Minibinder variants against a bacterial RelE/ParE family toxin

The target was a bacterial RelE/ParE family toxin from a type II toxin-antitoxin system.

Target sequence: MRIIWSPLAVDRASEIADYIAQDKPSAAEKWIDTVFSKVEQLKSSPEIGRIVPEIKDSQFRELIYGNYRIIYRIETKQISILTIRHGKQILPINEIRLQA

Starting binder sequence: NNGPKPIAERLYELAKSAARGGKSLSRRTMRHLLRDAKSQGDLDQVIRELEEEIAEVKHPEERRITKEFLAEAKRMAQ

Co-folded model of the target and the binder:
């Protein structure tokens, strides 16, 4: 399946990586590389992520990396990477559904 | 949600972010997105779209960074 990054997901990935880089630039590089590596696995294994518990819709899934949640949606011909959020943040469910 | 969106829009968002001061990781993220586009057979499409966006970008620093991304995409397409 194709992987499509939403503009928001790209912006969040850059924002988080820049935040980490303020403390440890090499950790930020590893973080962004790992995020892309985890997302790549979805091409062959779209359902490897768990269903997002807040949304309770089997199309909306997440990958976990440390304290970060990579939120994605399984669509007919593609996987959309919708956002990345810290695990302690409240998910904006309505915005996520509309984005997808 | 009307189907696949061009990767070029994502690269332009990175150029905007980098122009505002978040440059250190924007190039690394750009390379990942370009590698994804190449592996998905989209790289020629991305190049065309970046060329179109550069013609419309008015902010000088955003344009300069978008041109850097276009150059990288063209190198990957060789």
């Amino acid at each position: 399946m194709r992987i499509i990054w939403s503009p928001l997901a790209v912006d969040r990935a850059s924002e988080i990586a820049d935040y980490i880089a303020q403390d440890k630039p090499s950790a930020a590089e590893k973080w962004i590389d790992t995020v892309f590596s985890k997302v790549e696995q979805l091409k062959s294994s779209p359902e490897i992520g768990r269903i997002v518990p807040e949304i309770k819709d089997s199309q909306f899934r997440e990958l976990i990396y440390g304290n970060y949640r990579i939120i994605y949606r399984i669509e007919t011909k593609q996987i959309s990477i919708l956002t990345i959020r810290h695990g302690k943040q409240i998910l904006p469910i309505n915005e996520i559904r509309l984005q997808a | 949600n009307n189907g696949p969106k061009p990767i070029a829009e994502r690269l332009y968002e990175l150029a905007k972010s980098a122009a505002r001061g978040g440059k250190s990781l924007s190039r690394r993220t750009m390379r990942h997105l370009l590698r994804d586009a190449k592996s998905q057979g989209d790289l020629d499409q991305v190049i065309r779209e970046l060329e179109e966006e550069i013609a419309e970008v008015k902010h000088p620093e955003e344009r300069r960074i978008t041109k850097e991304f276009l150059a990288e995409a063209k190198r990957m397409a060789q």

All structures and binding effects described here came from computation, and none was measured.

H32→Y in the binder was expected to lower affinity for the target sharply. In the starting design, this helix 2 histidine lay against target D33 and F36 and hydrogen-bonded to D33. Tyrosine is longer and may have been unable to make that bond in the same space, but the candidate had no reliable bound structure to examine. The starting design remained the parent, the design on which further mutations were made.

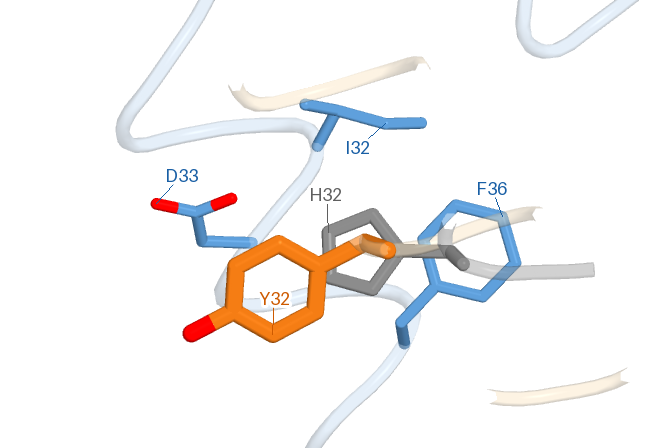
Binder H32→Y beside target I32, D33 and F36, with the old side chain in gray, the new one in orange and target residues in blue. The close-ups each come from a single predicted structure, whose polar contacts are dashed; the text goes by what most predictions agree on, which may be fewer bonds.

The binder was modified through R10→V and Q40→W, and its predicted affinity fell steeply. R10 in helix 1 had covered target W5, P7 and V10 and bonded to the W5 backbone. Q40 in helix 2 had hydrogen-bonded to target R2 and the backbone of I3. Losing these polar anchors was a plausible cause, though the candidate could not be placed with confidence and neither mutation could be blamed alone. Both were dropped.

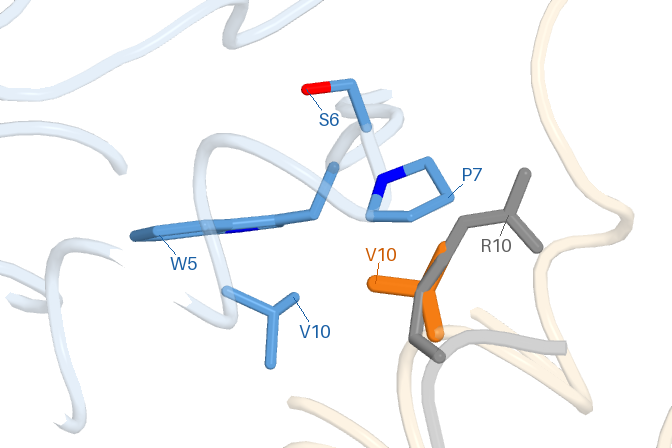
Binder R10→V with target W5, S6, P7 and V10.

With H32→E and L33→V, the modeled complex seemed far more loosely bound, and the parent was kept. No dependable pose emerged. Glutamate would have put a negative charge beside target D33, the histidine's former partner. Valine would have shortened the helix 2 side chain that reached the hydrophobic patch of target W5, V10 and F36.

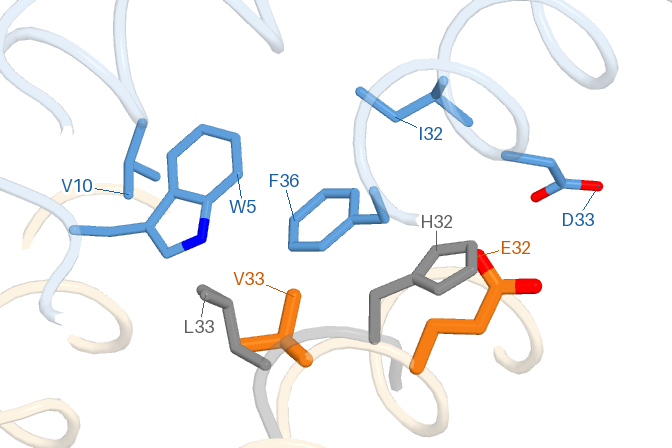
Binder H32→E and L33→V, laid onto the parent's pose, with target W5, V10, D33 and F36.

When S17→H and S24→R were modeled, the complex was stabilized. The serine at position 17 in helix 1 had made no lasting contact, whereas histidine reached target S14 and D18 and hydrogen-bonded to D18. In helix 2, S24 had only grazed target D18, while arginine formed a salt bridge with target E29. Binder R28 lost its contact with target I32. Both longer side chains found acidic partners, so either or both could have supplied the gain. This candidate became the parent.

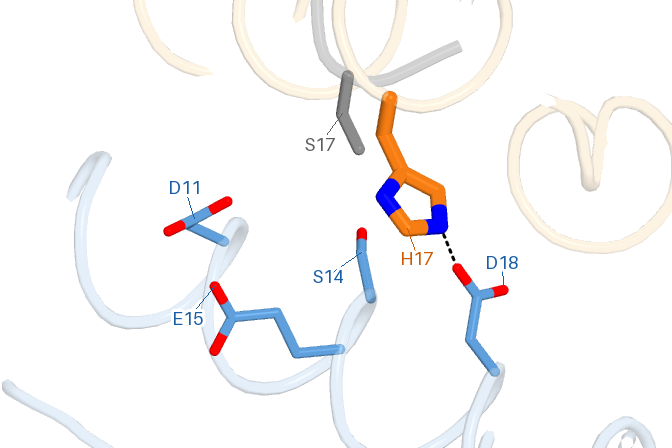
Binder S17→H with target D11, S14, E15 and D18.

For the H17→E and R28→Q candidate, binding was predicted to deteriorate badly, and neither mutation was kept. Its position on the target was uncertain, but the parent's contacts suggested a problem of charge. Glutamate replaced the partner of target D18 with another acid, and glutamine could not reproduce the salt bridges from helix 2 to target E29 and D33.

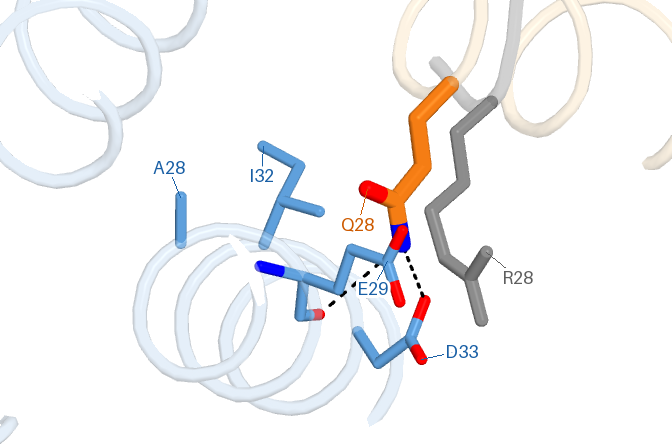
Binder R28→Q with target A28, E29, I32 and D33.

R10→P and D36→S together were expected to raise affinity greatly. Binder D36 in helix 2 had sat close to the like charge of target E40. Serine hydrogen-bonded to E40 instead and added a backbone hydrogen bond with target K43. Proline, early in helix 1, kept contact with target W5 and V10 but not P7. Elsewhere, binder Q40 gained a bond to target K43 and binder E13 met target D11, while H17 stopped packing against target D18. Relief of repulsion was a likely contributor, although the mutations were not tested separately. Both were carried into the new parent.

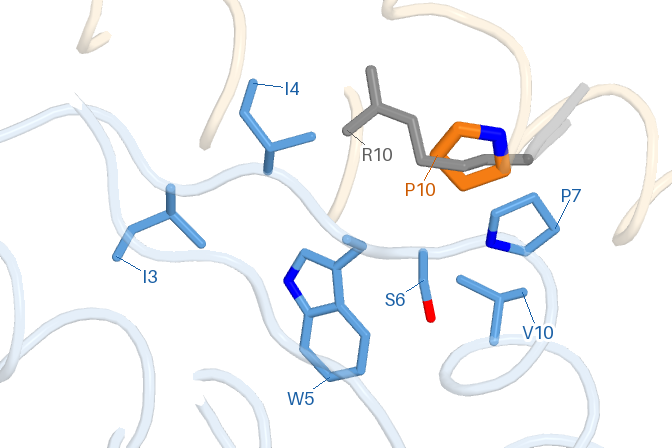
Binder R10→P with target I4, W5, P7 and V10.

The binder was altered by T29→M, and its computed affinity held about steady. Threonine in helix 2 had touched target F36, and methionine extended this to A13, S14 and I32, while binder L25 lost contact with target E29. The wider packing brought no clear advantage, so threonine stayed.

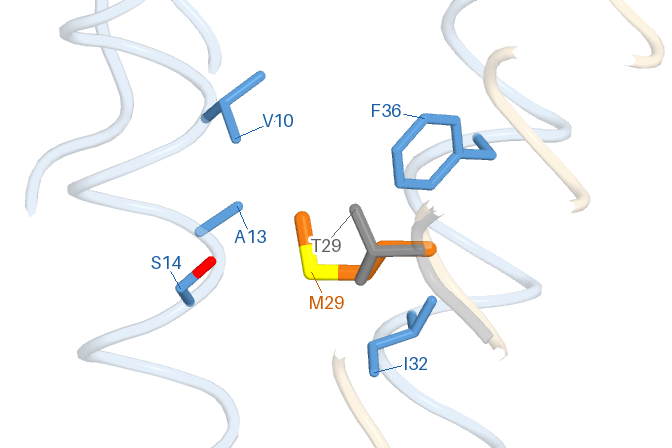
Binder T29→M with target A13, S14, I32 and F36.

With I7→D, the predicted complex seemed much more loosely bound. The helix 1 isoleucine had only brushed target R2 and I4, and aspartate made no stable contact. The binder shifted, and its P10 came away from target W5 and V10. A charge beside this largely nonpolar stretch may have disturbed the seating of helix 1. The parent was unchanged.

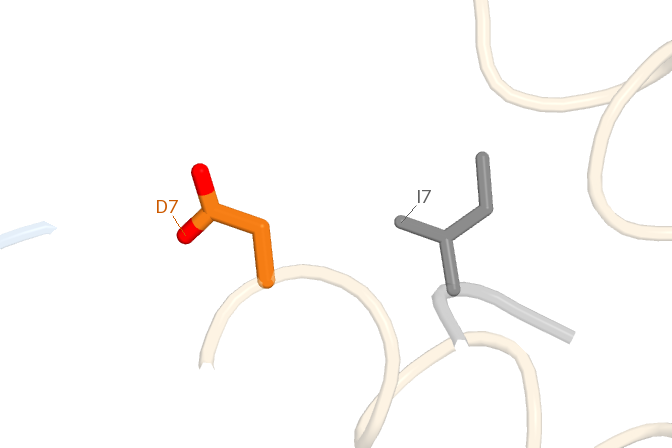
Binder I7→D, with the parent laid onto the candidate's pose and no target residue near enough to draw.

When R28→K and Q40→M were modeled, the complex was strongly destabilized, and the candidate was set aside. It had no trustworthy bound arrangement. Lysine kept the positive charge but may have spanned target E29 and D33 less well than arginine's broad guanidinium group. Methionine had no amide with which to maintain Q40's hydrogen bonds to target K43 and the I3 backbone.

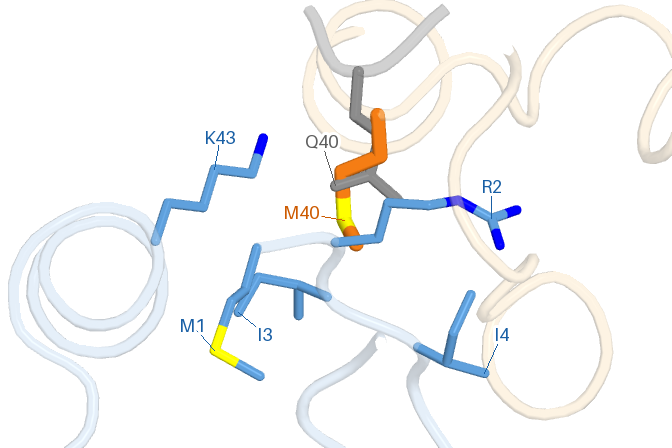
Binder Q40→M, laid onto the parent's pose, with target R2, I3, I4 and K43.

For the L33→I candidate, predicted binding persisted essentially unchanged. Isoleucine retained contact with target V10 and F36 but no longer reached W5. The patch apparently accepted a differently branched hydrophobic residue of the same size. With no clear gain, leucine stayed in the parent.

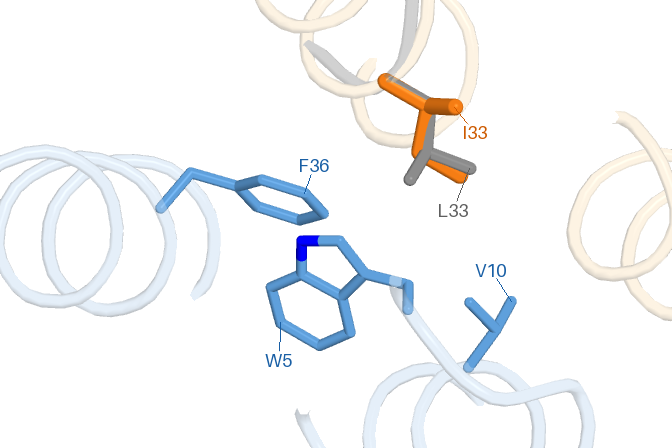
Binder L33→I with target W5, V10 and F36.

L14→D combined with L33→I was expected to lower affinity severely. Because L33→I alone had been neutral, the loss pointed to position 14 in helix 1. Leucine there had rested on target V10, whereas aspartate, poorly suited to a nonpolar surface, found no steady partner. The binder moved, and although I33 touched target W5, V10 and F36, binder E13 and H17 lost their contacts with target D11 and S14, respectively. The pair was discarded.

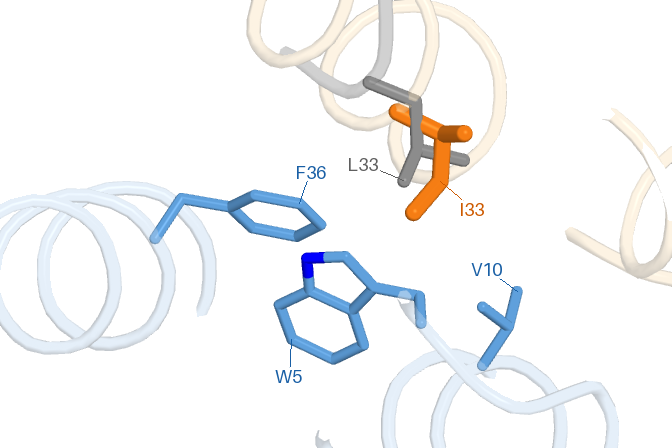
Binder L33→I in the candidate also carrying L14→D, with target W5, V10 and F36.

The binder was changed through P10→I and L33→M, and its predicted affinity fell far below that of the parent, which was retained. Isoleucine contacted target W5, P7 and V10, and methionine kept all of leucine's partners, so contacts at the mutated sites did not explain the result. Binder E9 and E13 did lose their packing against target P7, perhaps reflecting a change in how helix 1 sat.

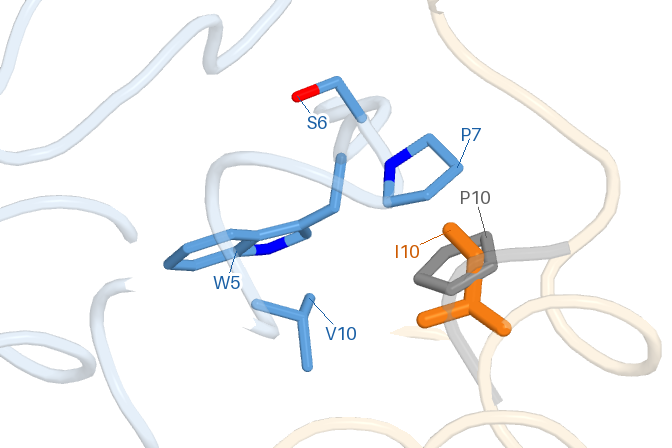
Binder P10→I with target W5, S6, P7 and V10.

With L14→Y and L33→I, the modeled complex seemed far less tightly bound, and neither mutation advanced. Tyrosine gave up leucine's contact with target V10 and only skimmed D11 and S14, while I33 lay against target V10 and F36 as it had alone. Binder E13 and H17 again lost packing. Together with the aspartate result, this suggested that position 14 needed an aliphatic side chain of about leucine's size.

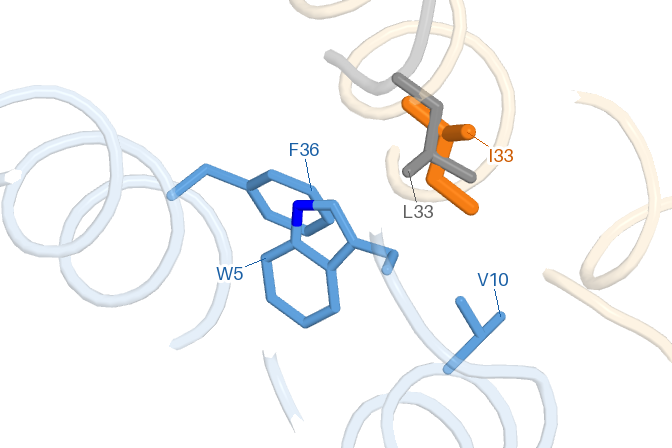
Binder L33→I in the candidate also carrying L14→Y, with target W5, V10 and F36.

When E13→K and Q40→N were modeled, the stability of the complex was largely unaffected. Lysine in helix 1 still touched target P7 and D11, without the like-charge pairing with D11. Asparagine preserved the hydrogen bonds to target K43 and the I3 backbone, and the bond to target E40 passed from binder S36 to S39. The shorter amide appeared adequate, though a gain at one site could have masked a loss at the other. The parent stood.

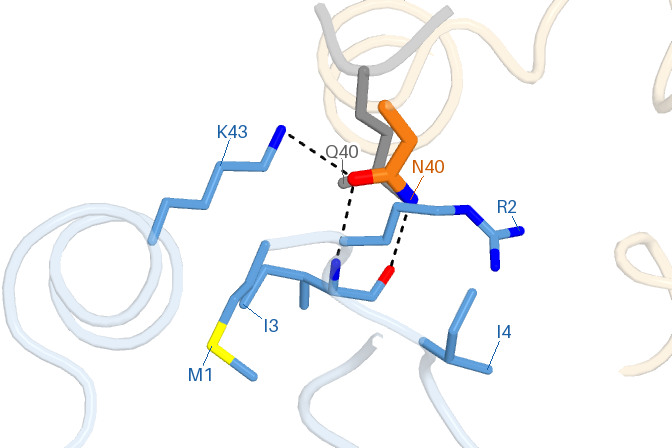
Binder Q40→N with target R2, I3, I4 and K43.

For the I7→Y candidate, binding was predicted to improve. Where isoleucine had made only glancing contact, tyrosine packed against I4 on the target's strand. Binder P6 also met target I4, P10 reached target P7 and Q40 lay against target K43, while E9 left target P7. The larger ring probably helped settle the start of helix 1, consistent with the opposite effect of the small, charged aspartate. This candidate became the parent.

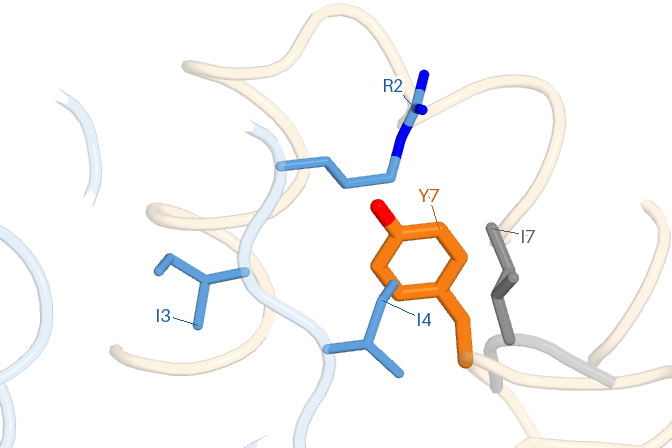
Binder I7→Y with target R2, I3 and I4.

T29→I in the binder was expected to leave affinity roughly intact. Isoleucine added target S14 and I32 to the existing F36 contact. Binder R28 regained target I32, while L25 lost target E29. As with methionine, extra hydrophobic contact here gave no evident benefit, and the mutation was not adopted.

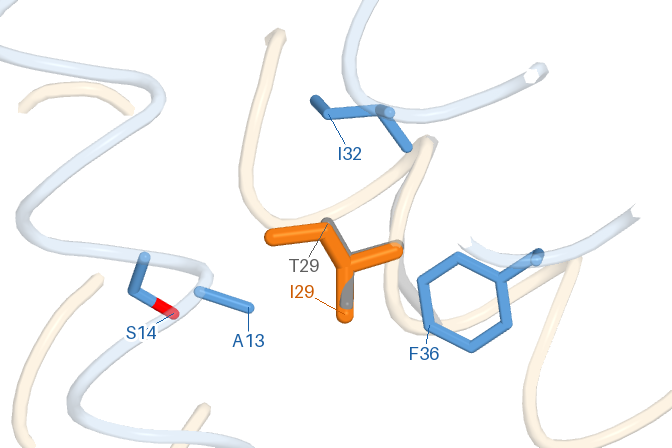
Binder T29→I with target A13, S14, I32 and F36.

The binder was modified through H32→L and S36→W, and its computed affinity dropped sharply. No convincing pose was obtained. Leucine could not hydrogen-bond to target D33, and tryptophan put a bulky ring where serine had bonded to target E40. Either could have spoiled the fit of helix 2 along these acidic residues, and the parent was kept.

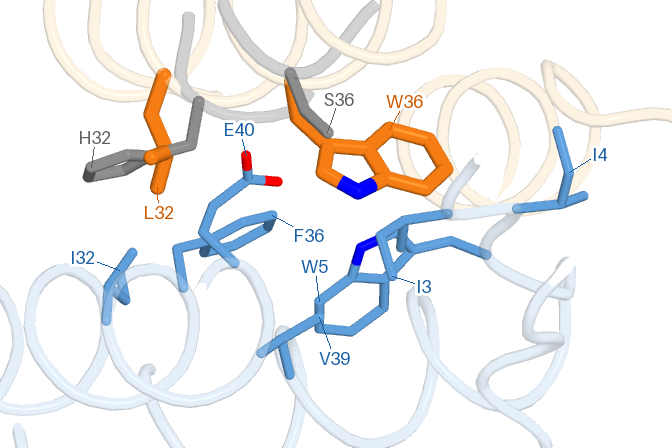
Binder S36→W and H32→L, laid onto the parent's pose, with target W5, I32, F36, V39 and E40.

With T29→S, the predicted complex seemed about as tightly bound as the parent. Serine still touched target F36. Binder S36 gained a hydrogen bond to target K43 and E13 reached target V10, which L33 no longer contacted. Position 29 thus appeared to tolerate smaller as well as larger side chains, and threonine was retained.

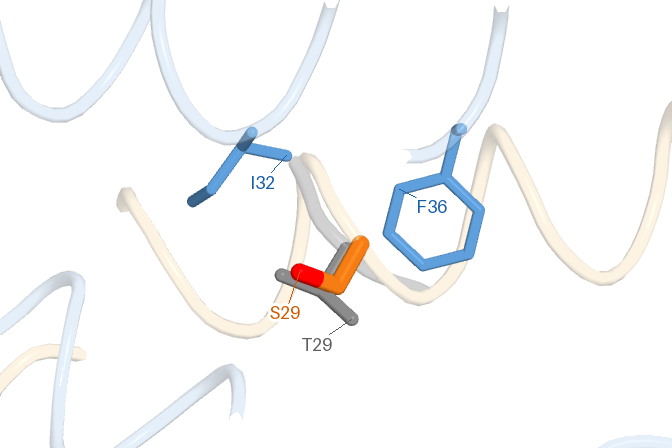
Binder T29→S with target I32 and F36.

The best design overall carried I7→Y, R10→P, S17→H, S24→R and D36→S. It ranked far above the starting design in predicted binding, and its interface was modeled with confidence.

Final binder sequence: NNGPKPYAEPLYELAKHAARGGKRLSRRTMRHLLRSAKSQGDLDQVIRELEEEIAEVKHPEERRITKEFLAEAKRMAQ

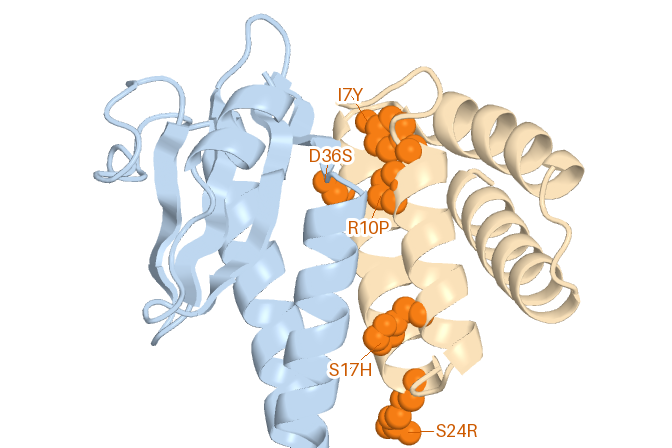
The whole final complex, with the target in pale blue, the binder in pale orange and side chains that differ from the start as orange spheres.

The predictions favored a binder that covered the target's nonpolar I4, W5, P7, V10 and F36. That meant tyrosine at binder position 7, proline at 10, leucine at 14, and leucine or isoleucine at 33. Position 29 was permissive, with threonine, serine, isoleucine and methionine faring alike.

Around that center, the predictions favored polar partners for the target's acids: binder H17 for D18, R24 and R28 for E29, R28 and H32 for D33, and a small, neutral S36 for E40. An amide at binder position 40 suited target K43 and the I3 backbone. Apart from H32, these polar preferences rested on paired mutations, as did the preference for proline at 10.

The clearest things to avoid were aspartate at binder position 7, aspartate or tyrosine at 14, and tyrosine at 32. With less certainty, the predictions also disfavored acids at 17, 32 or 36, replacing the arginine at 28, a bulky ring at 36, and nonpolar side chains at 32 or 40.